A nanobody against a peptidase C39-like domain

A tyrosine on one of the target's helices marks this site, which also takes in the N-terminus, neighboring helices and a patch of strands and loops. The target is a peptidase C39-like domain-containing protein from the DPANN group, possibly a single domain of it, and the binder is a 121-residue nanobody. All structures and binding effects here were computed, and none has been tested experimentally. Numbering runs sequentially along each chain, with no antibody scheme.

Target: MLQLNEIKKIAYSARKKFETDKIPINKLKKLYLAYNKMPNIKKFLLQAKKLFPKLNCGLATVYLKYMLGSGKIVNGKYKNNNHTFLLLANKQNKLIIDITADQYEGPKVYVGRIKKPWSLL

Starting nanobody: QVQLQESGGGLEQPGGSLRLSCATSGVNLVVRAMGWYRQAPGKQRELVATFDNVGGIKYADFVEGRFTISRDNAKNTVYLQMNGLRPEDTAVYYCHANVLDLETSEPDDYWGQGTQVTVSS

Folding the sequences together gives this model.
């Protein structure tokens, strides 16, 4: 059972790994293709690296799920933009985890309750 | 380096009690799951009880309410309180942990050395 501070440590670690390009491309390829079939994954991954955090909300969310070992990938919104982030829920808490909202001038790392401008739908 | 330190095994009479403990140590670690497995001679290792990473507790059916798993999150330590011991509970009990190393971003499974529990017939 992960505590809030541990979830934050994971989120900050994942964000740093993306910022410093320290995730092997084959790891990202494997994780992303298990989530979303894509014909030209290599070209996509190269573009995503150049444009981080843009194009990375799906990649970052699958990587967060891998690191946490749980969570539901949400294809929702941030400030009326389509945006993918992780929902981590148990009987008592719902948390969202987002490490790419800064592409829309949001926080670089957010771990907290669902609130505007995040939307599940 | 991840280290698991277990203790608490021994010899008991039927109906007796034992308390097993296991601590995880190391730096930059997040414990995602932790619990106990057992292996009797000639049998495969089987789950006894575990905490998962979303706050769930899982007991094997043979536990029948006799064992209780608990933990101290501040110390990354789990306990197995074993009551109503039976001769068929005789086995080597192994601590198991799924641990995320924040430096490598790789989760992995770790096992203790095992502690013998013997219940006289």
């Amino acid at each position: 059972m992960l505590q809030l501070n541990e979830i934050k440590k994971i989120a900050y670690s994942a964000r740093k790994k993306f910022e410093t390009d320290k995730i092997p491309i084959n790891k990202l390829k494997k994780l992303y293709l298990a989530y979303n079939k894509m014909p030209n994954i290599k070209k996509f991954l190269l573009q995503a690296k150049k444009l981080f955090p843009k194009l990375n909300c799906g990649l970052a969310t699958v990587y967060l799920k891998y690191m946490l070992g749980s969570g539901k990938i949400v294809n929702g919104k941030y400030k009326n933009n389509n945006h993918t982030f992780l929902l981590l829920a148990n009987k008592q808490n719902k948390l969202i985890i987002d490490i790419t909202a800064d592409q829309y001038e949001g926080p670089k790392v957010y771990v907290g309750r669902i609130k505007k401008p995040w939307s599940l739908l | 380096q991840v280290q698991l330190q277990e203790s608490g095994g021994g010899l008991e009479q039927p109906g007796g009690s034992l308390r097993l403990s296991c601590a995880t140590s190391g730096v930059n670690l997040v414990v995602r799951a932790m619990g106990w497995y057992r292996q009797a001679p000639g049998k495969q290792r089987e789950l006894v009880a575990t905490f998962d990473n979303v706050g769930g507790i899982k007991y094997a059916d043979f536990v029948e309410g006799r064992f209780t798993i608990s933990r101290d999150n501040a110390k990354n330590t789990v306990y197995l309180q074993m009551n109503g011991l039976r001769p068929e509970d005789t086995a080597v009990y192994y601590c198991h942990a799924n641990v995320l190393d924040l430096e490598t971003s790789e989760p992995d499974d770790y096992w203790g050395q095992g502690t013998q529990v013997t219940v006289s017939s």

The first variant changed the binder's Asp52 to Leu in CDR2 and Pro107 to Met in CDR3. Asp52 had shared a backbone hydrogen bond with target Met1, and Pro107 had rested against target Tyr66. The predicted grip loosened. The complex could not be modeled reliably, so the cause was unclear, and the starting design remained the running best.

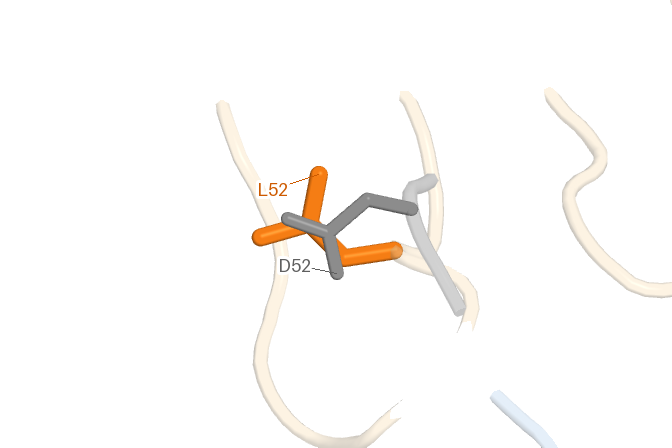
Asp52 to Leu, with no target residue near enough to draw; close-ups show old side chains in gray, new ones in orange and target residues in blue. These views use one predicted model apiece and draw its polar contacts as dashes; the description keeps to bonds found in a majority of the models.

Next came Glu106 to Trp in CDR3. The glutamate had formed a salt bridge with target Lys27 and a hydrogen bond with Tyr66. The computed outcome against the running best was a loss. No dependable structure emerged, but tryptophan cannot pair with lysine's charge as glutamate does, which may explain it.

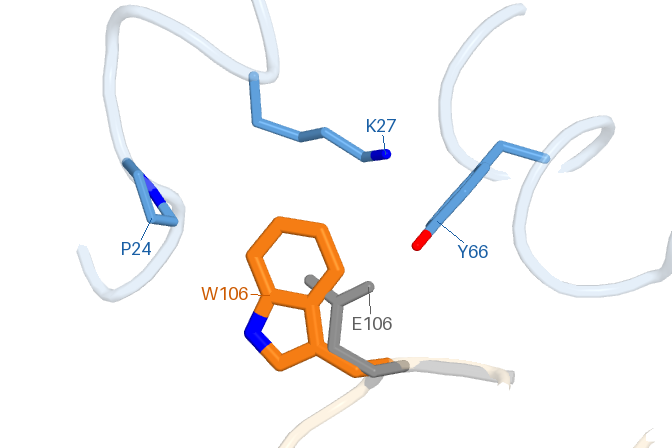
Glu106 to Trp, with target Pro24, Lys27 and Tyr66.

Ser105 to Tyr was then combined with Pro107 to Met. The serine had hydrogen-bonded to target Tyr63, beside the proline's contact with Tyr66. In the prediction, this variant seemed to bind far less strongly than the running best. Its placement was uncertain, and although added bulk might have crowded CDR3, neither mutation could be singled out.

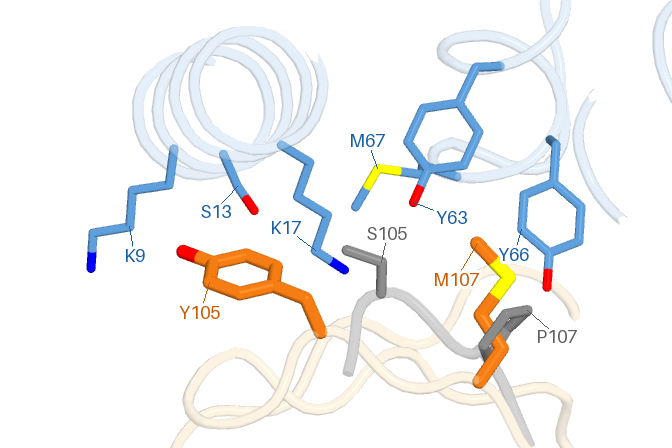
Ser105 to Tyr and Pro107 to Met, with target Lys17, Tyr63, Tyr66 and Met67.

In CDR2, Val54 to Leu replaced a residue that only grazed target Met1, Ser70, Leu88 and Asn90. The modeled grip tightened, and this variant became the running best. Leucine lay against Ser70 and Leu88, and its backbone hydrogen-bonded to Asn90, although binder Asp52 lost its bond to Met1. The larger nonpolar side chain probably filled space that valine left open.

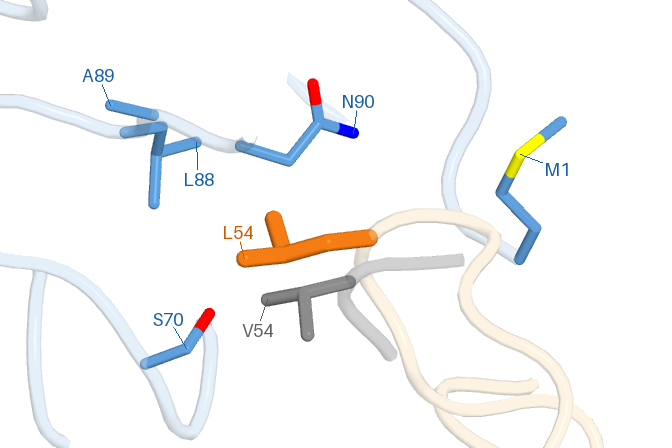
Val54 to Leu, with target Ser70, Leu88 and Asn90.

Pro107 to Glu put a charge where the binder's proline ring met target Tyr66. The predicted result was a large loss. The model gave no trustworthy contacts, but glutamate plausibly sacrificed both a nonpolar surface and proline's restraint on the loop.

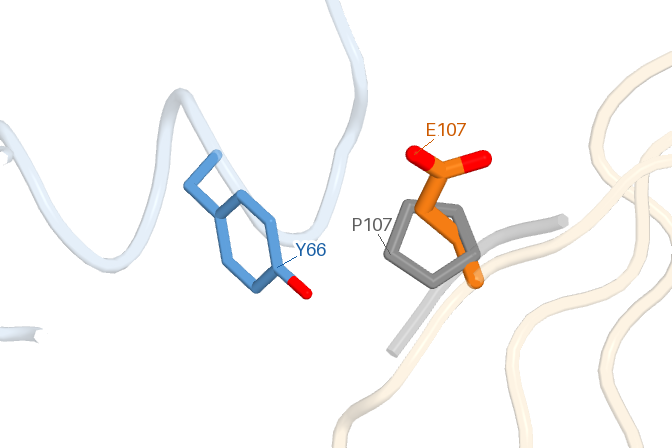
Pro107 to Glu, with target Tyr66.

Phe51 to Leu and Asn53 to Arg came together. Phe51 had just brushed target Met1, while Asn53 lay against Leu2 and hydrogen-bonded to Ser70 and the backbones of Leu2 and Leu68. The variant was expected to bind much less strongly than the running best. With no convincing arrangement of the complex, the loss could not be traced to either mutation.

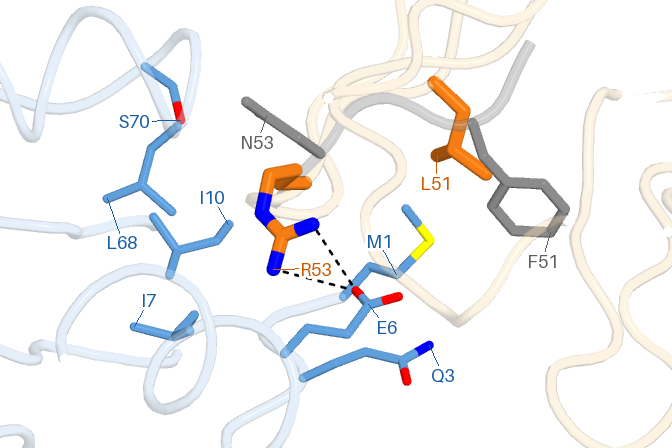
Asn53 to Arg and Phe51 to Leu, with target Met1, Ile7, Leu68 and Ser70.

Ser105 to Gly removed a side chain that by now hydrogen-bonded to target Lys17 and Tyr63 and touched Met67. The computed grip tightened, and the mutation was kept. Glycine made only glancing contact, but binder Leu102 gained a backbone hydrogen bond to Lys17, while framework Arg71 left target Met1. Glycine's small size and flexibility may have let CDR3 settle better, so a hydrogen-bonding side chain is not always worth keeping.

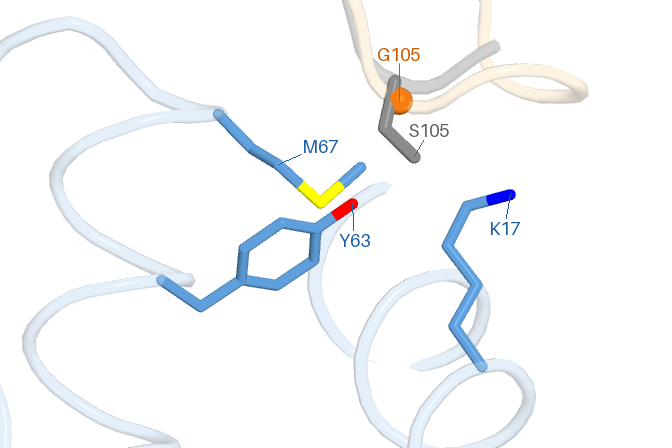
Ser105 to Gly, with target Lys17, Tyr63 and Met67.

Asn53 to Leu was paired with Glu103 to Asp. Asn53 still engaged target Leu2, Leu68 and Ser70, and the backbone of Glu103 bonded to Lys17. The modeled outcome was a gain, and both mutations were carried forward. Leu53 nestled against Gln3 and Ile7 and shared a backbone hydrogen bond with Gln3, while Asp103 kept the bond to Lys17. Binder Val30 shifted from target Glu6 to Lys9, and binder Leu102 reached Ser13. Nonpolar contact with Ile7 is a plausible reason, though neither mutation was tested alone.

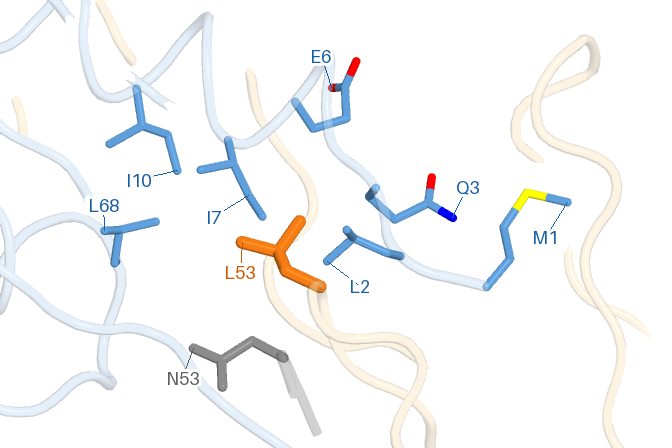
Asn53 to Leu, with target Gln3, Ile7 and Leu68.

Gly55 to Leu and Pro107 to Leu altered a glycine at the fringe of target Met1 and Leu2, and the proline against Tyr66. Predicted binding appeared far weaker than for the running best. Leu55 found no lasting partner, and Leu107 still met Tyr66, but binder Glu106 no longer lay against that tyrosine and framework Asn73 lost a hydrogen bond to target Gln3. Replacing either glycine or proline could have reshaped a loop, outweighing new contacts elsewhere.

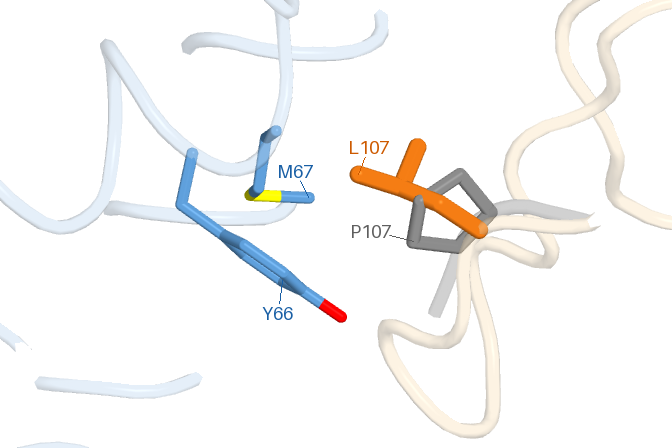
Pro107 to Leu, with target Tyr66 and Met67.

In CDR1, Arg32 to Val shortened a side chain that hydrogen-bonded to the backbone of target Tyr66 and Met67 and leaned on Leu68. The expected grip loosened sharply. Valine only skimmed Ile10 and Leu68, and its side chain cannot donate hydrogen bonds. That deficit apparently outweighed the contacts binder Leu54 gained around target Asn90, Asn93 and Leu95.

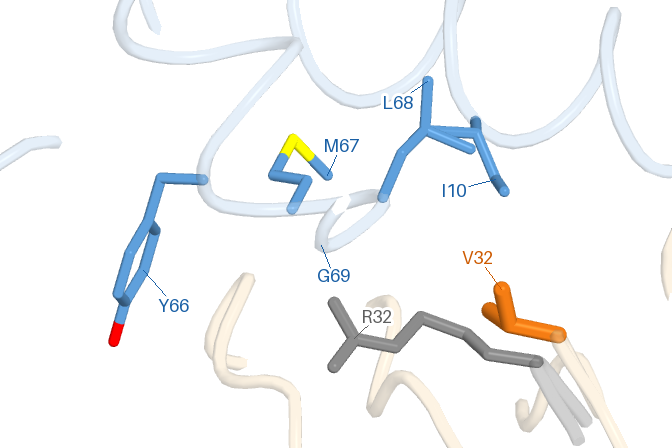
Arg32 to Val, with target Ile10, Tyr66, Met67 and Leu68.

Val30 to Arg and Glu106 to Lys followed. Val30 had sat against target Lys9 and Ile10, and Glu106 had held Lys27 and Tyr66. The computed outcome was a heavy loss, with no reliable structure. Each mutation put a positive charge near a target lysine, so repulsion could have arisen at either position.

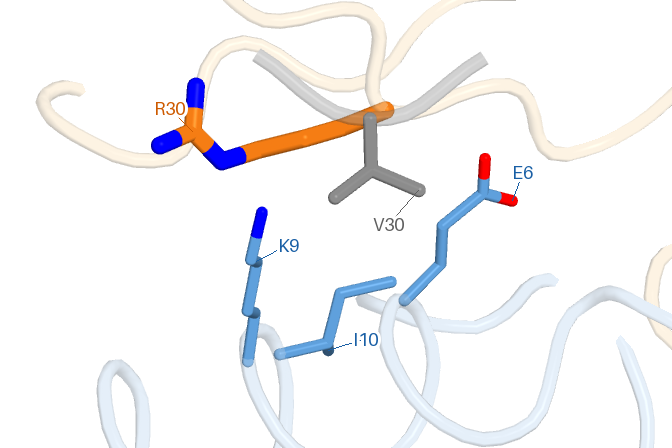
Val30 to Arg, with target Glu6, Lys9 and Ile10.

Leu29 to Tyr and Ala33 to Val changed CDR1 residues with little hold on the target: Leu29 grazed its Glu6, and Ala33 had no consistent contact. The variant seemed, by prediction, to bind more strongly and became the running best. Neither new side chain engaged the target further, though binder Leu54 gained contact with Asn90 and a backbone hydrogen bond to Asn93. Direct contacts did not explain the gain, which may reflect a change in loop shape.

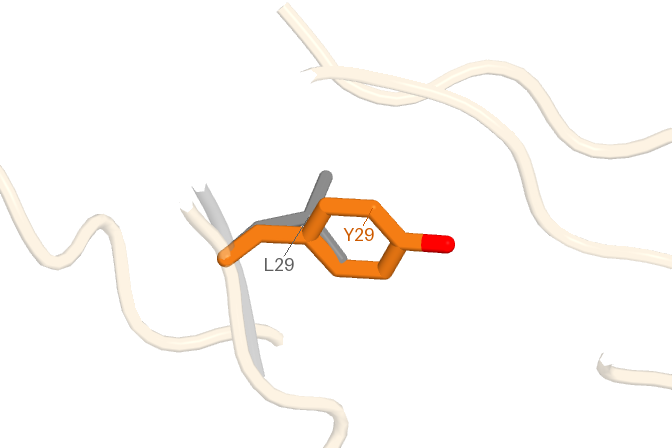
Leu29 to Tyr, with no target residue near enough to draw.

Arg32 to His again replaced the arginine spanning target Tyr66, Met67 and Leu68. The modeled grip loosened greatly. Histidine kept the contact with Leu68 and the bond to the Met67 backbone, but missed Tyr66. Together with the valine result, this suggested that the position needed arginine's reach and its ability to donate several hydrogen bonds.

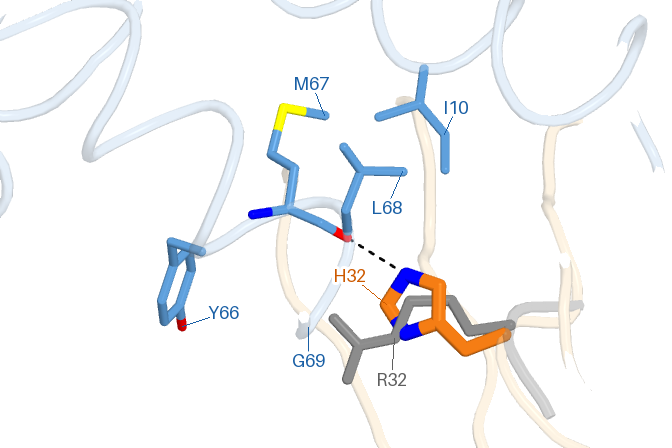
Arg32 to His, with target Tyr66, Met67 and Leu68.

Gly56 to Asn added a side chain where CDR2 lightly touched target Asn90. The predicted outcome was a wash, and glycine stayed. The asparagine lay against Asn90 and hydrogen-bonded to it, but that may merely have replaced equally good bonds to water.

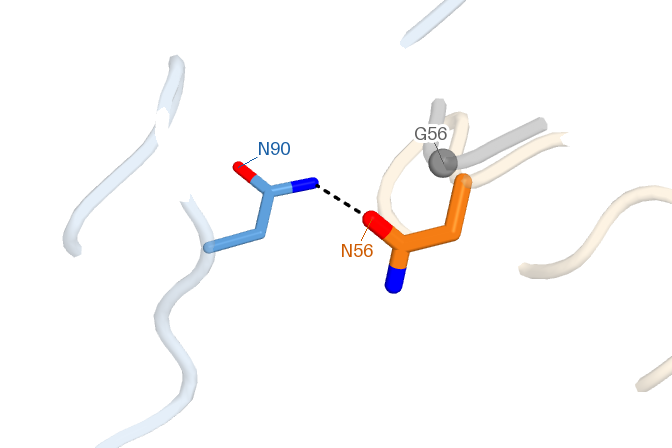
Gly56 to Asn, with target Asn90.

Leu54 to Ile changed a residue that lay against target Leu88, Ala89 and Asn90, with backbone hydrogen bonds to Asn90 and Asn93. Expected binding seemed about as strong as for the running best, so leucine stayed. Isoleucine preserved those contacts and added Leu2, suggesting that the patch accepted either shape at this size.

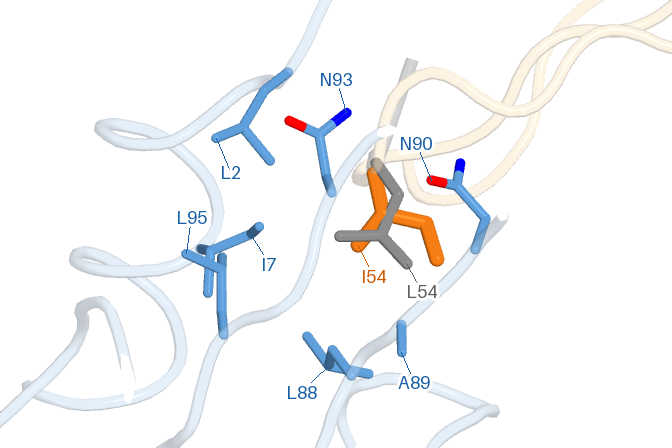
Leu54 to Ile, with target Leu2, Leu88, Ala89, Asn90 and Asn93.

The best design overall carried Leu29 to Tyr, Ala33 to Val, Asn53 to Leu, Val54 to Leu, Glu103 to Asp and Ser105 to Gly. It was predicted to bind far better than the start, with a confidently modeled interface.

Final nanobody: QVQLQESGGGLEQPGGSLRLSCATSGVNYVVRVMGWYRQAPGKQRELVATFDLLGGIKYADFVEGRFTISRDNAKNTVYLQMNGLRPEDTAVYYCHANVLDLDTGEPDDYWGQGTQVTVSS

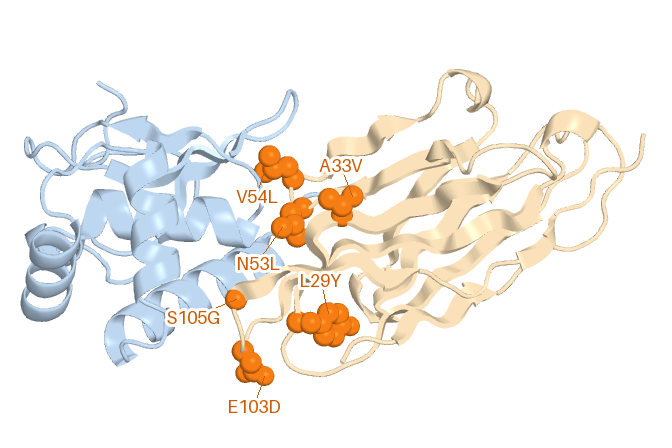
The final complex, with the target in pale blue, the binder in pale orange and mutated side chains as orange spheres.

For this target, the predictions favored a binder with Arg32 reaching the backbone of target Tyr66 and Met67, Glu106 pairing with target Lys27, and Pro107 against Tyr66. Nonpolar Val30, Leu100 and Leu102 covered target Ile10, though their individual contributions were not isolated. In CDR2, the models favored leucine or isoleucine at 54 beside target Leu88, and accommodated leucine at 53 beside Ile7. Glycine was preferred at 105, while Tyr29, Val33 and Asp103 were supported only within paired mutations. The predictions argued against shortening Arg32, removing the negative charge at 106 or replacing Pro107, although much of the evidence at 106 and 107 came from paired mutations or uncertain structures.